Nanobody substitutions at a helical site on a Pseudomonas DUF1090 protein

The target is a DUF1090 domain-containing protein from Pseudomonas, possibly just one domain of it. The site is a helical surface mixing aliphatic side chains with polar and charged ones. All structures and binding outcomes here are computed, not measured.

Target sequence: MGGYANAQQGDTCEEQRAAIMNKIEHASAEGNTHKQSGLETALSYVNRYCSDRVSDKHEDRISRAESEVELRSNQLDAAIETDSPVLIKKYHAKLELALRKLEIAHGSTGQ

Starting nanobody: QVQLQESGGGLVQAGGSLRLSCAASGNISRIILEGWYRQAPGKERELVAGIYNERYIDYADSVKGRFTISRDNAKNTVYLQMNSLKPEDTAVYYCAVHGRPSPSSPSFVVYWGQGTQVTVSS

Computed backbone of the complex, before any changes:
């Protein structure tokens, strides 16, 4: 498998991920947390599919860290949109940790 | 490529104030975190003030109530107003912007400024 071969459709993994992320951004901007949650699940599925192909383990670690950052960023957006101080504190902390994990994933692989 | 240009550092007496600016040479869409880090000699770099998802602001405990981060979207510039400065605030201050993936940029990117020295004399 080339590093960007799609899982099923002819689109690369990066293209499929970008398309879903764009839809998540739209749903988050409208405050539609149910649609956002469904799209986040779809993104997780695409990431798993792309991780299971014959790509380097290096790409798997970075891809998983990127997926977590996207998830936590979207959760923070949803918490802000609903004006929930408890959820904002929770997902701010989780996003901060996810960003640190992504930095480590890039550094450990010589990105 | 986007570049970040920092300015506003310098030497100031304890109790004084400085305002740091970080101007971006282009638009960075889909920002996850933008803000200011500092690194003092012999210490690890620490996040001092950040704007998460262009909306949520948080500060390190050591600067709460003294530092204020803000953004001027028209000028593509992030500011750090530093009041009641203490000698322990002496450090090199860096601005950074973390951009998340988008249809035109499928990978995360981080942009860093060159750093600006802030020295607070007692």

Numbering runs sequentially along each chain, without an antibody scheme. Initially, the binder's CDR1 residues Ile32 and Leu33 rest on target Leu99, CDR2 spans target Ser73 to Leu95, and Phe108 in CDR3 covers target Glu66, Val69, Glu70 and Leu102. Every substitution is in the binder, and each candidate is compared with the baseline, the best design so far.

1. The p.Asn53Gln/p.Arg100Gln variant shows poorer predicted binding. In CDR2, Gln53 keeps hydrogen bonds to target Asp77 and the Ser73 backbone but loses the one to the Ser73 side chain. In CDR3, Gln100 gives up arginine's bonds to target Ser73 and Asn74. Either loss could matter.

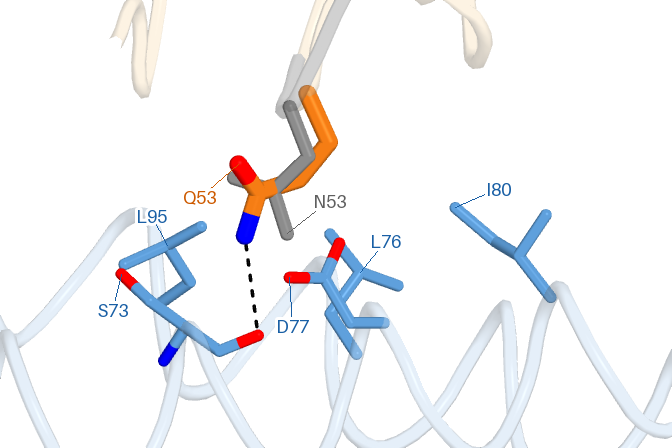
Binder p.Asn53Gln near target Ser73, Leu76 and Asp77, with the old side chain gray, the new one orange and target residues blue. The close-ups each come from a single predicted structure, whose polar contacts are dashed; a bond that most other predictions lack is treated as absent in the text.

2. The predicted effect of p.Arg55Trp/p.Arg100Ser on binding is a reduction. The candidate cannot be placed reliably, so its contacts are unknown. It removes binder Arg100 together with Arg55, which lies against target Ile80 and forms a salt bridge with Glu81.

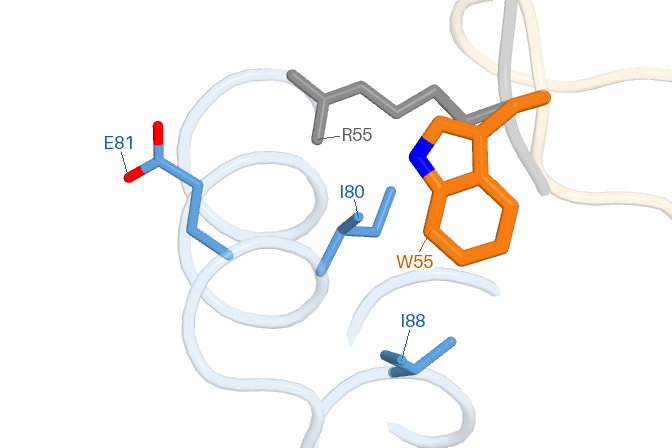
Binder p.Arg55Trp with target Ile80, Glu81 and Ile88.

3. Under p.Arg30Phe/p.Pro101Leu/p.Ser107Thr, the modelled interface becomes weaker. These CDR1 and CDR3 positions make marginal contact at most, before or after. Binder Arg100 loses its bond to target Ser73, perhaps because replacing the neighbouring proline alters the loop.

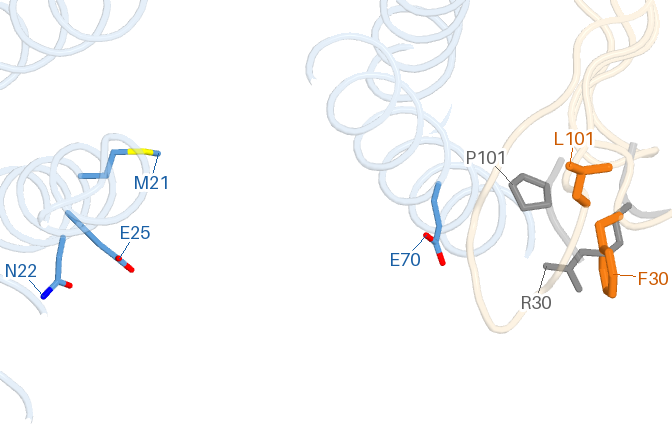
Binder p.Arg30Phe/p.Pro101Leu with target Met21, Asn22, Glu25 and Glu70.

4. The p.Leu33Gln variant shows much better predicted binding and becomes the baseline. Leucine packs against target Leu99, whereas glutamine, whose amide can both donate and accept hydrogen bonds, engages target His92 and Glu96. The nanobody shifts: its Ile32 loses packing on target Leu95 and Leu99, while framework Tyr37 also bonds to Glu96. This polar network plausibly favors the new pose.

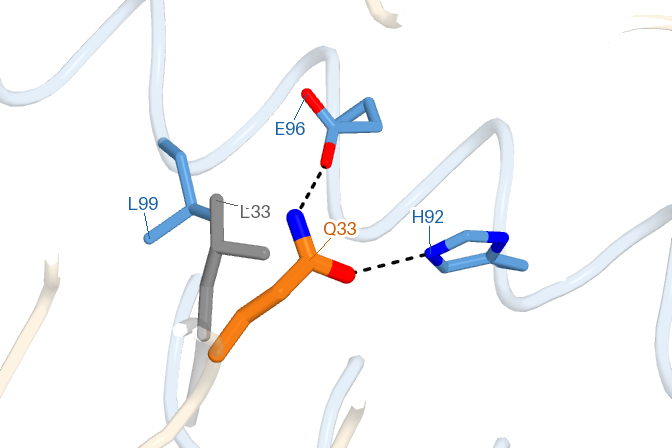
Binder p.Leu33Gln with target His92, Glu96 and Leu99.

5. The computed effect of p.Asp58Leu/p.His98Val is a reduction in binding. In CDR2, Leu58 still touches target His92 but cannot reproduce aspartate's hydrogen bond to it or its salt bridge with target Lys89. Binder Asp61 also loses its bridge to that lysine. In CDR3, Val98 retains histidine's contact with target Leu99.

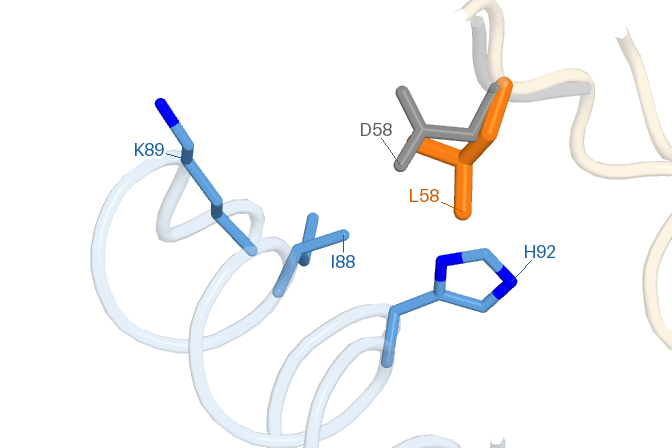
Binder p.Asp58Leu with target Ile88, Lys89 and His92.

6. Under p.Asp58Ser/p.Phe108Lys, the predicted interface becomes much weaker. Binder Ser58 keeps the bond to target His92 but not the Lys89 salt bridge. Binder Lys108 contacts target Glu66 while abandoning Val69, Glu70 and Leu102, suggesting that a charged chain substitutes poorly for the ring. The pose moves, breaking the hydrogen bonds of binder Gln33 and Tyr37.

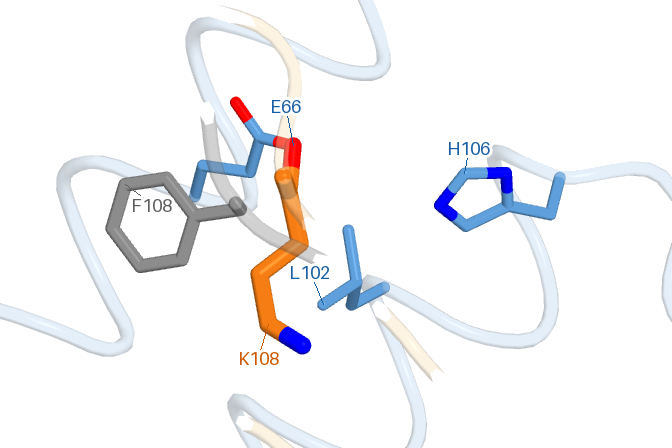
Binder p.Phe108Lys with target Glu66, Leu102 and His106, the old binder superposed on the new pose.

7. The p.Tyr52Arg variant shows far poorer predicted binding, with no dependable pose. In the baseline, this CDR2 tyrosine packs against target Leu76, Ile80 and Leu95 and hydrogen-bonds to Asp77 and the Ser73 backbone. Arginine could in principle pair with the aspartate, but probably fits the hydrophobic surroundings badly.

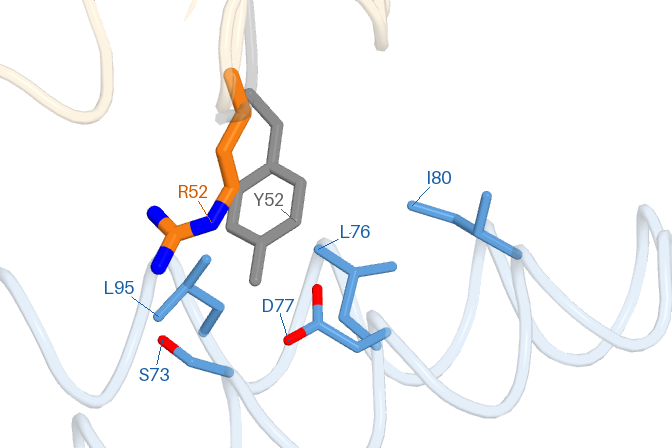
Binder p.Tyr52Arg, overlaid on the earlier pose, with target Ser73, Leu76, Asp77, Ile80 and Leu95.

8. The effect of p.Tyr56Trp/p.Tyr59Arg on modelled binding is a large reduction. Binder Trp56 keeps tyrosine's contacts with target Ile80 and Ile88 and adds His92, while position 59 loses its backbone bond to target Lys89. The pose shifts and binder Gln33 releases His92. Crowding by the larger ring is one possible cause.

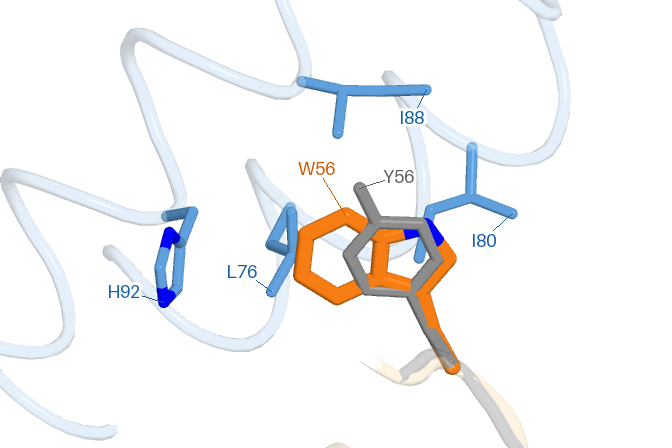
Binder p.Tyr56Trp with target Leu76, Ile80, Ile88 and His92, the old binder superposed on the new pose.

9. Under p.Gln33Asn/p.His98Leu/p.Phe108Met, the interface is expected to become much weaker. No trustworthy pose emerges. The shorter Asn33 may fail to reach target His92 and Glu96, but the binder also loses the rings facing target Leu99 and Leu102, so the causes cannot be separated.

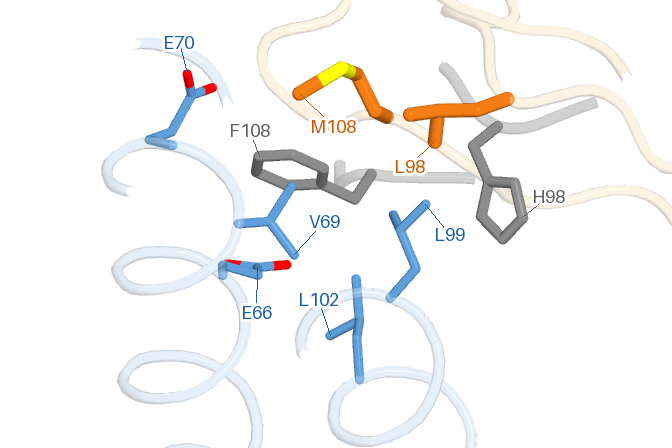
Binder p.His98Leu/p.Phe108Met, overlaid on the earlier pose, with target Glu66, Val69, Leu99 and Leu102.

10. The p.His98Phe/p.Phe108Ile variant shows poorer computed binding. Binder Phe98 extends from target Leu99 to Glu103. Binder Ile108 keeps target Glu66, Val69 and Leu102, drops Glu70 and gains a backbone bond to Glu66. Framework Glu44 even forms a salt bridge with the target's Arg100, so the contacts offer little explanation.

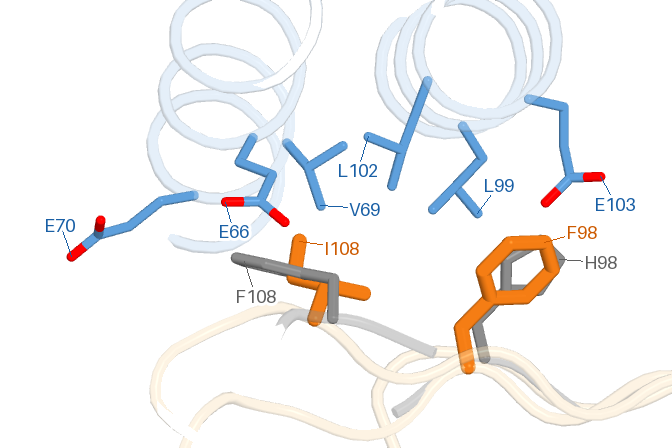
Binder p.His98Phe/p.Phe108Ile with target Glu66, Val69, Leu99, Leu102 and Glu103.

11. The predicted effect of p.Arg100Asn is a large reduction in binding. In this baseline, binder Arg100 forms a salt bridge with target Glu70 and a hydrogen bond with Ser73. Short, neutral asparagine makes no lasting contact. The nanobody moves and its Gln33 and Tyr37 bonds break, suggesting that the arginine helps hold the whole orientation.

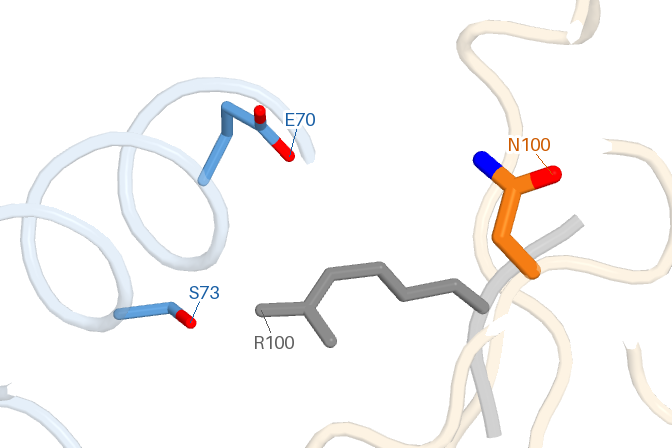
Binder p.Arg100Asn with target Glu70 and Ser73.

12. Under p.His98Ile, the modelled interface becomes weaker. Both side chains lie against target Leu99, so the contacts do not explain the difference. A hydrophobic neighbour does not guarantee that a more hydrophobic residue will help.

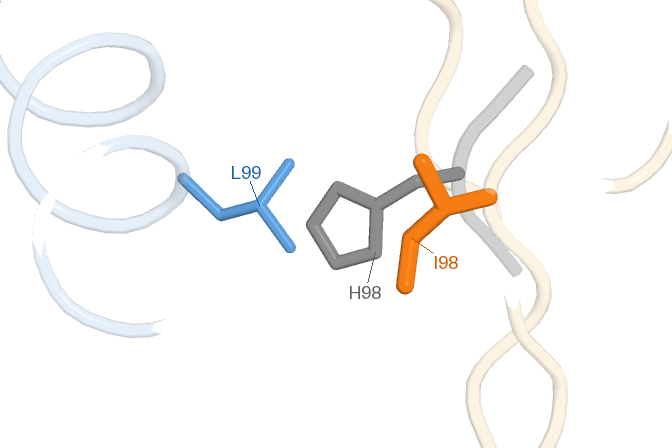
Binder p.His98Ile with target Leu99.

13. The p.Asp58Ser variant shows poorer predicted binding. Serine still touches target His92, but loses the hydrogen bond to it and the Lys89 salt bridge, probably offering too little surface in exchange. Binder Gln33 also releases His92. The penalty is smaller than in candidate 6, implying that Lys108 adds to the cost there.

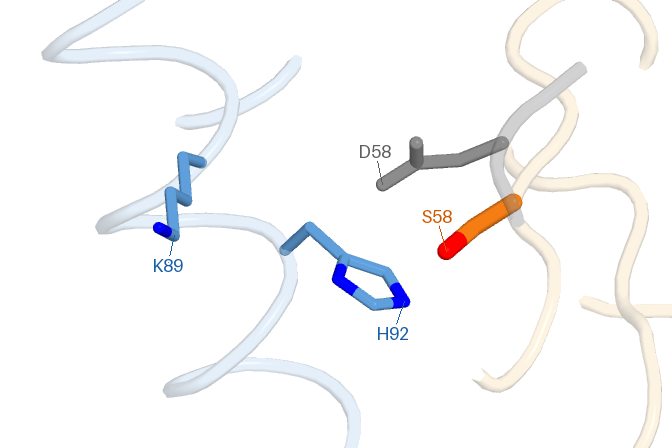
Binder p.Asp58Ser with target Lys89 and His92.

14. The computed effect of p.Ile32Leu/p.Phe108Tyr on binding is an improvement, and both substitutions enter the baseline. Binder position 32 only grazes the target with either residue. Tyr108 preserves an aromatic ring against target Glu66, Val69 and Leu102, loses Glu70 and gains a backbone bond to Glu66. The lysine and isoleucine candidates make that bond too, so it cannot by itself explain the gain.

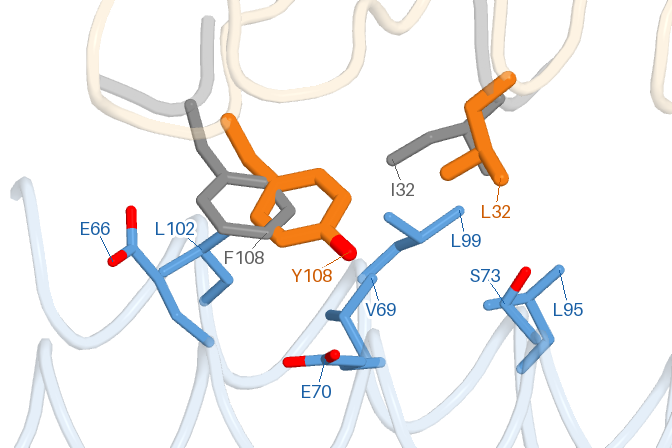
Binder p.Ile32Leu/p.Phe108Tyr with target Glu66, Val69, Ser73, Leu99 and Leu102.

15. Under p.Tyr56His/p.Asp58Phe/p.Ser107Gly, the predicted interface becomes stronger, and all three are carried forward. Binder Phe58 trades aspartate's polar bonds for packing against target Leu76, Ile88 and His92. The smaller His56 keeps target Ile80 but leaves Ile88, perhaps making room, while position 107 remains peripheral. Broader packing could compensate for the lost salt bridge in a way that leucine and serine do not, although no substitution here is tested alone.

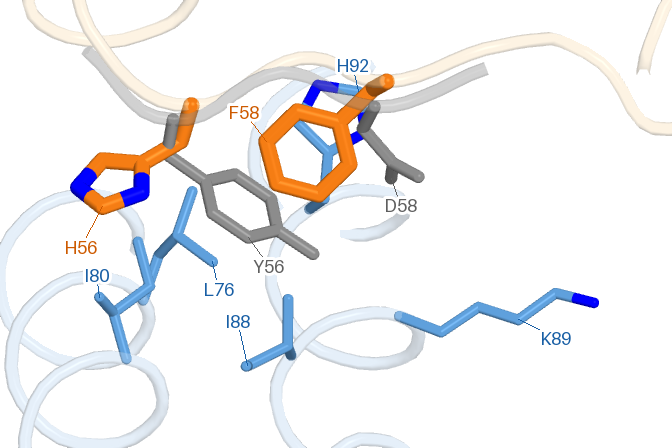
Binder p.Tyr56His/p.Asp58Phe with target Leu76, Ile80, Ile88, Lys89 and His92.

16. The p.Asn53Gly/p.Phe58Ile/p.Arg100Lys variant shows much poorer predicted binding. Binder Gly53 loses the hydrogen bond to target Asp77, and Ile58 keeps target Ile88 but exchanges Leu76 and His92 for Lys89. Binder Lys100 preserves the charge without the bond to target Ser73. The pose shifts, again breaking the binder's Gln33 bonds.

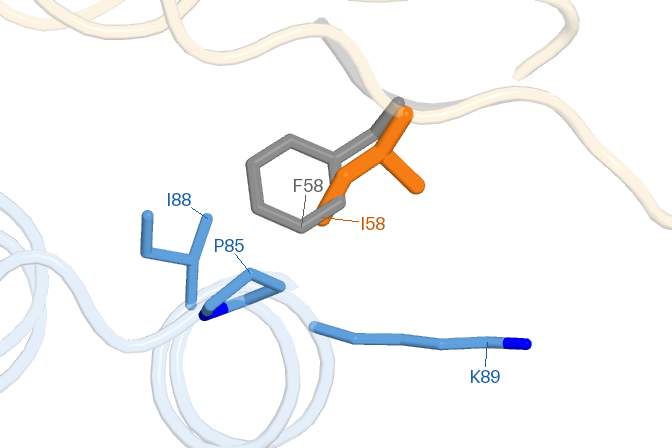
Binder p.Phe58Ile with target Pro85, Ile88 and Lys89, the old binder superposed on the new pose.

The best design is candidate 15, carrying p.Ile32Leu/p.Leu33Gln/p.Tyr56His/p.Asp58Phe/p.Ser107Gly/p.Phe108Tyr. It is predicted to bind far better than the starting nanobody, with a confidently modelled interface.

Final nanobody: QVQLQESGGGLVQAGGSLRLSCAASGNISRILQEGWYRQAPGKERELVAGIYNERHIFYADSVKGRFTISRDNAKNTVYLQMNSLKPEDTAVYYCAVHGRPSPSSPGYVVYWGQGTQVTVSS

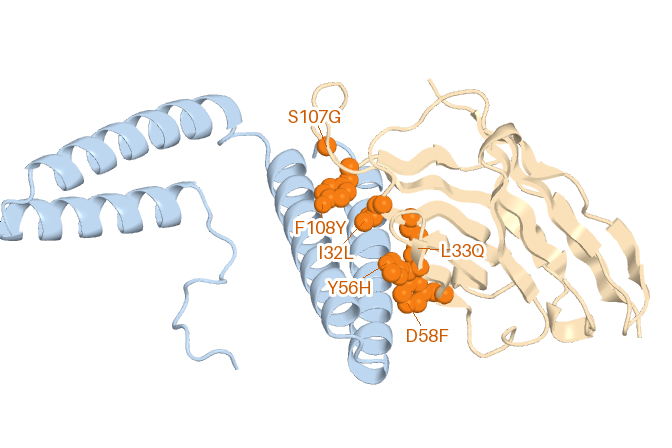
The final complex, with the target pale blue, the binder pale orange and side chains that differ from the start as orange spheres.

The predictions favor a binder that gives target His92 and Glu96 polar partners, namely Gln33 supported by framework Tyr37. They favor aromatic residues over the hydrophobic patches: Tyr52 on target Leu76, Ile80 and Leu95, with hydrogen bonds to Ser73 and Asp77; Phe58, accompanied by His56, on target Leu76, Ile88 and His92; and Tyr108 on target Val69 and Leu102.

They also favor keeping binder Arg100 by target Ser73, Asn53 by target Asp77 and His98 against target Leu99. Framework Arg45 and Asp61 supply complementary charges for target Glu103 and Lys89 in the final model.

On their own, arginine at binder position 52, serine at 58, isoleucine at 98 and asparagine at 100 each weaken predicted binding. Nonaromatic residues at 108 and tryptophan at 56 look unfavorable too, though only combinations test them. Above all, the models argue against disturbing the pose around Gln33, which loses its bond to target His92 in every large setback that yields a dependable structure.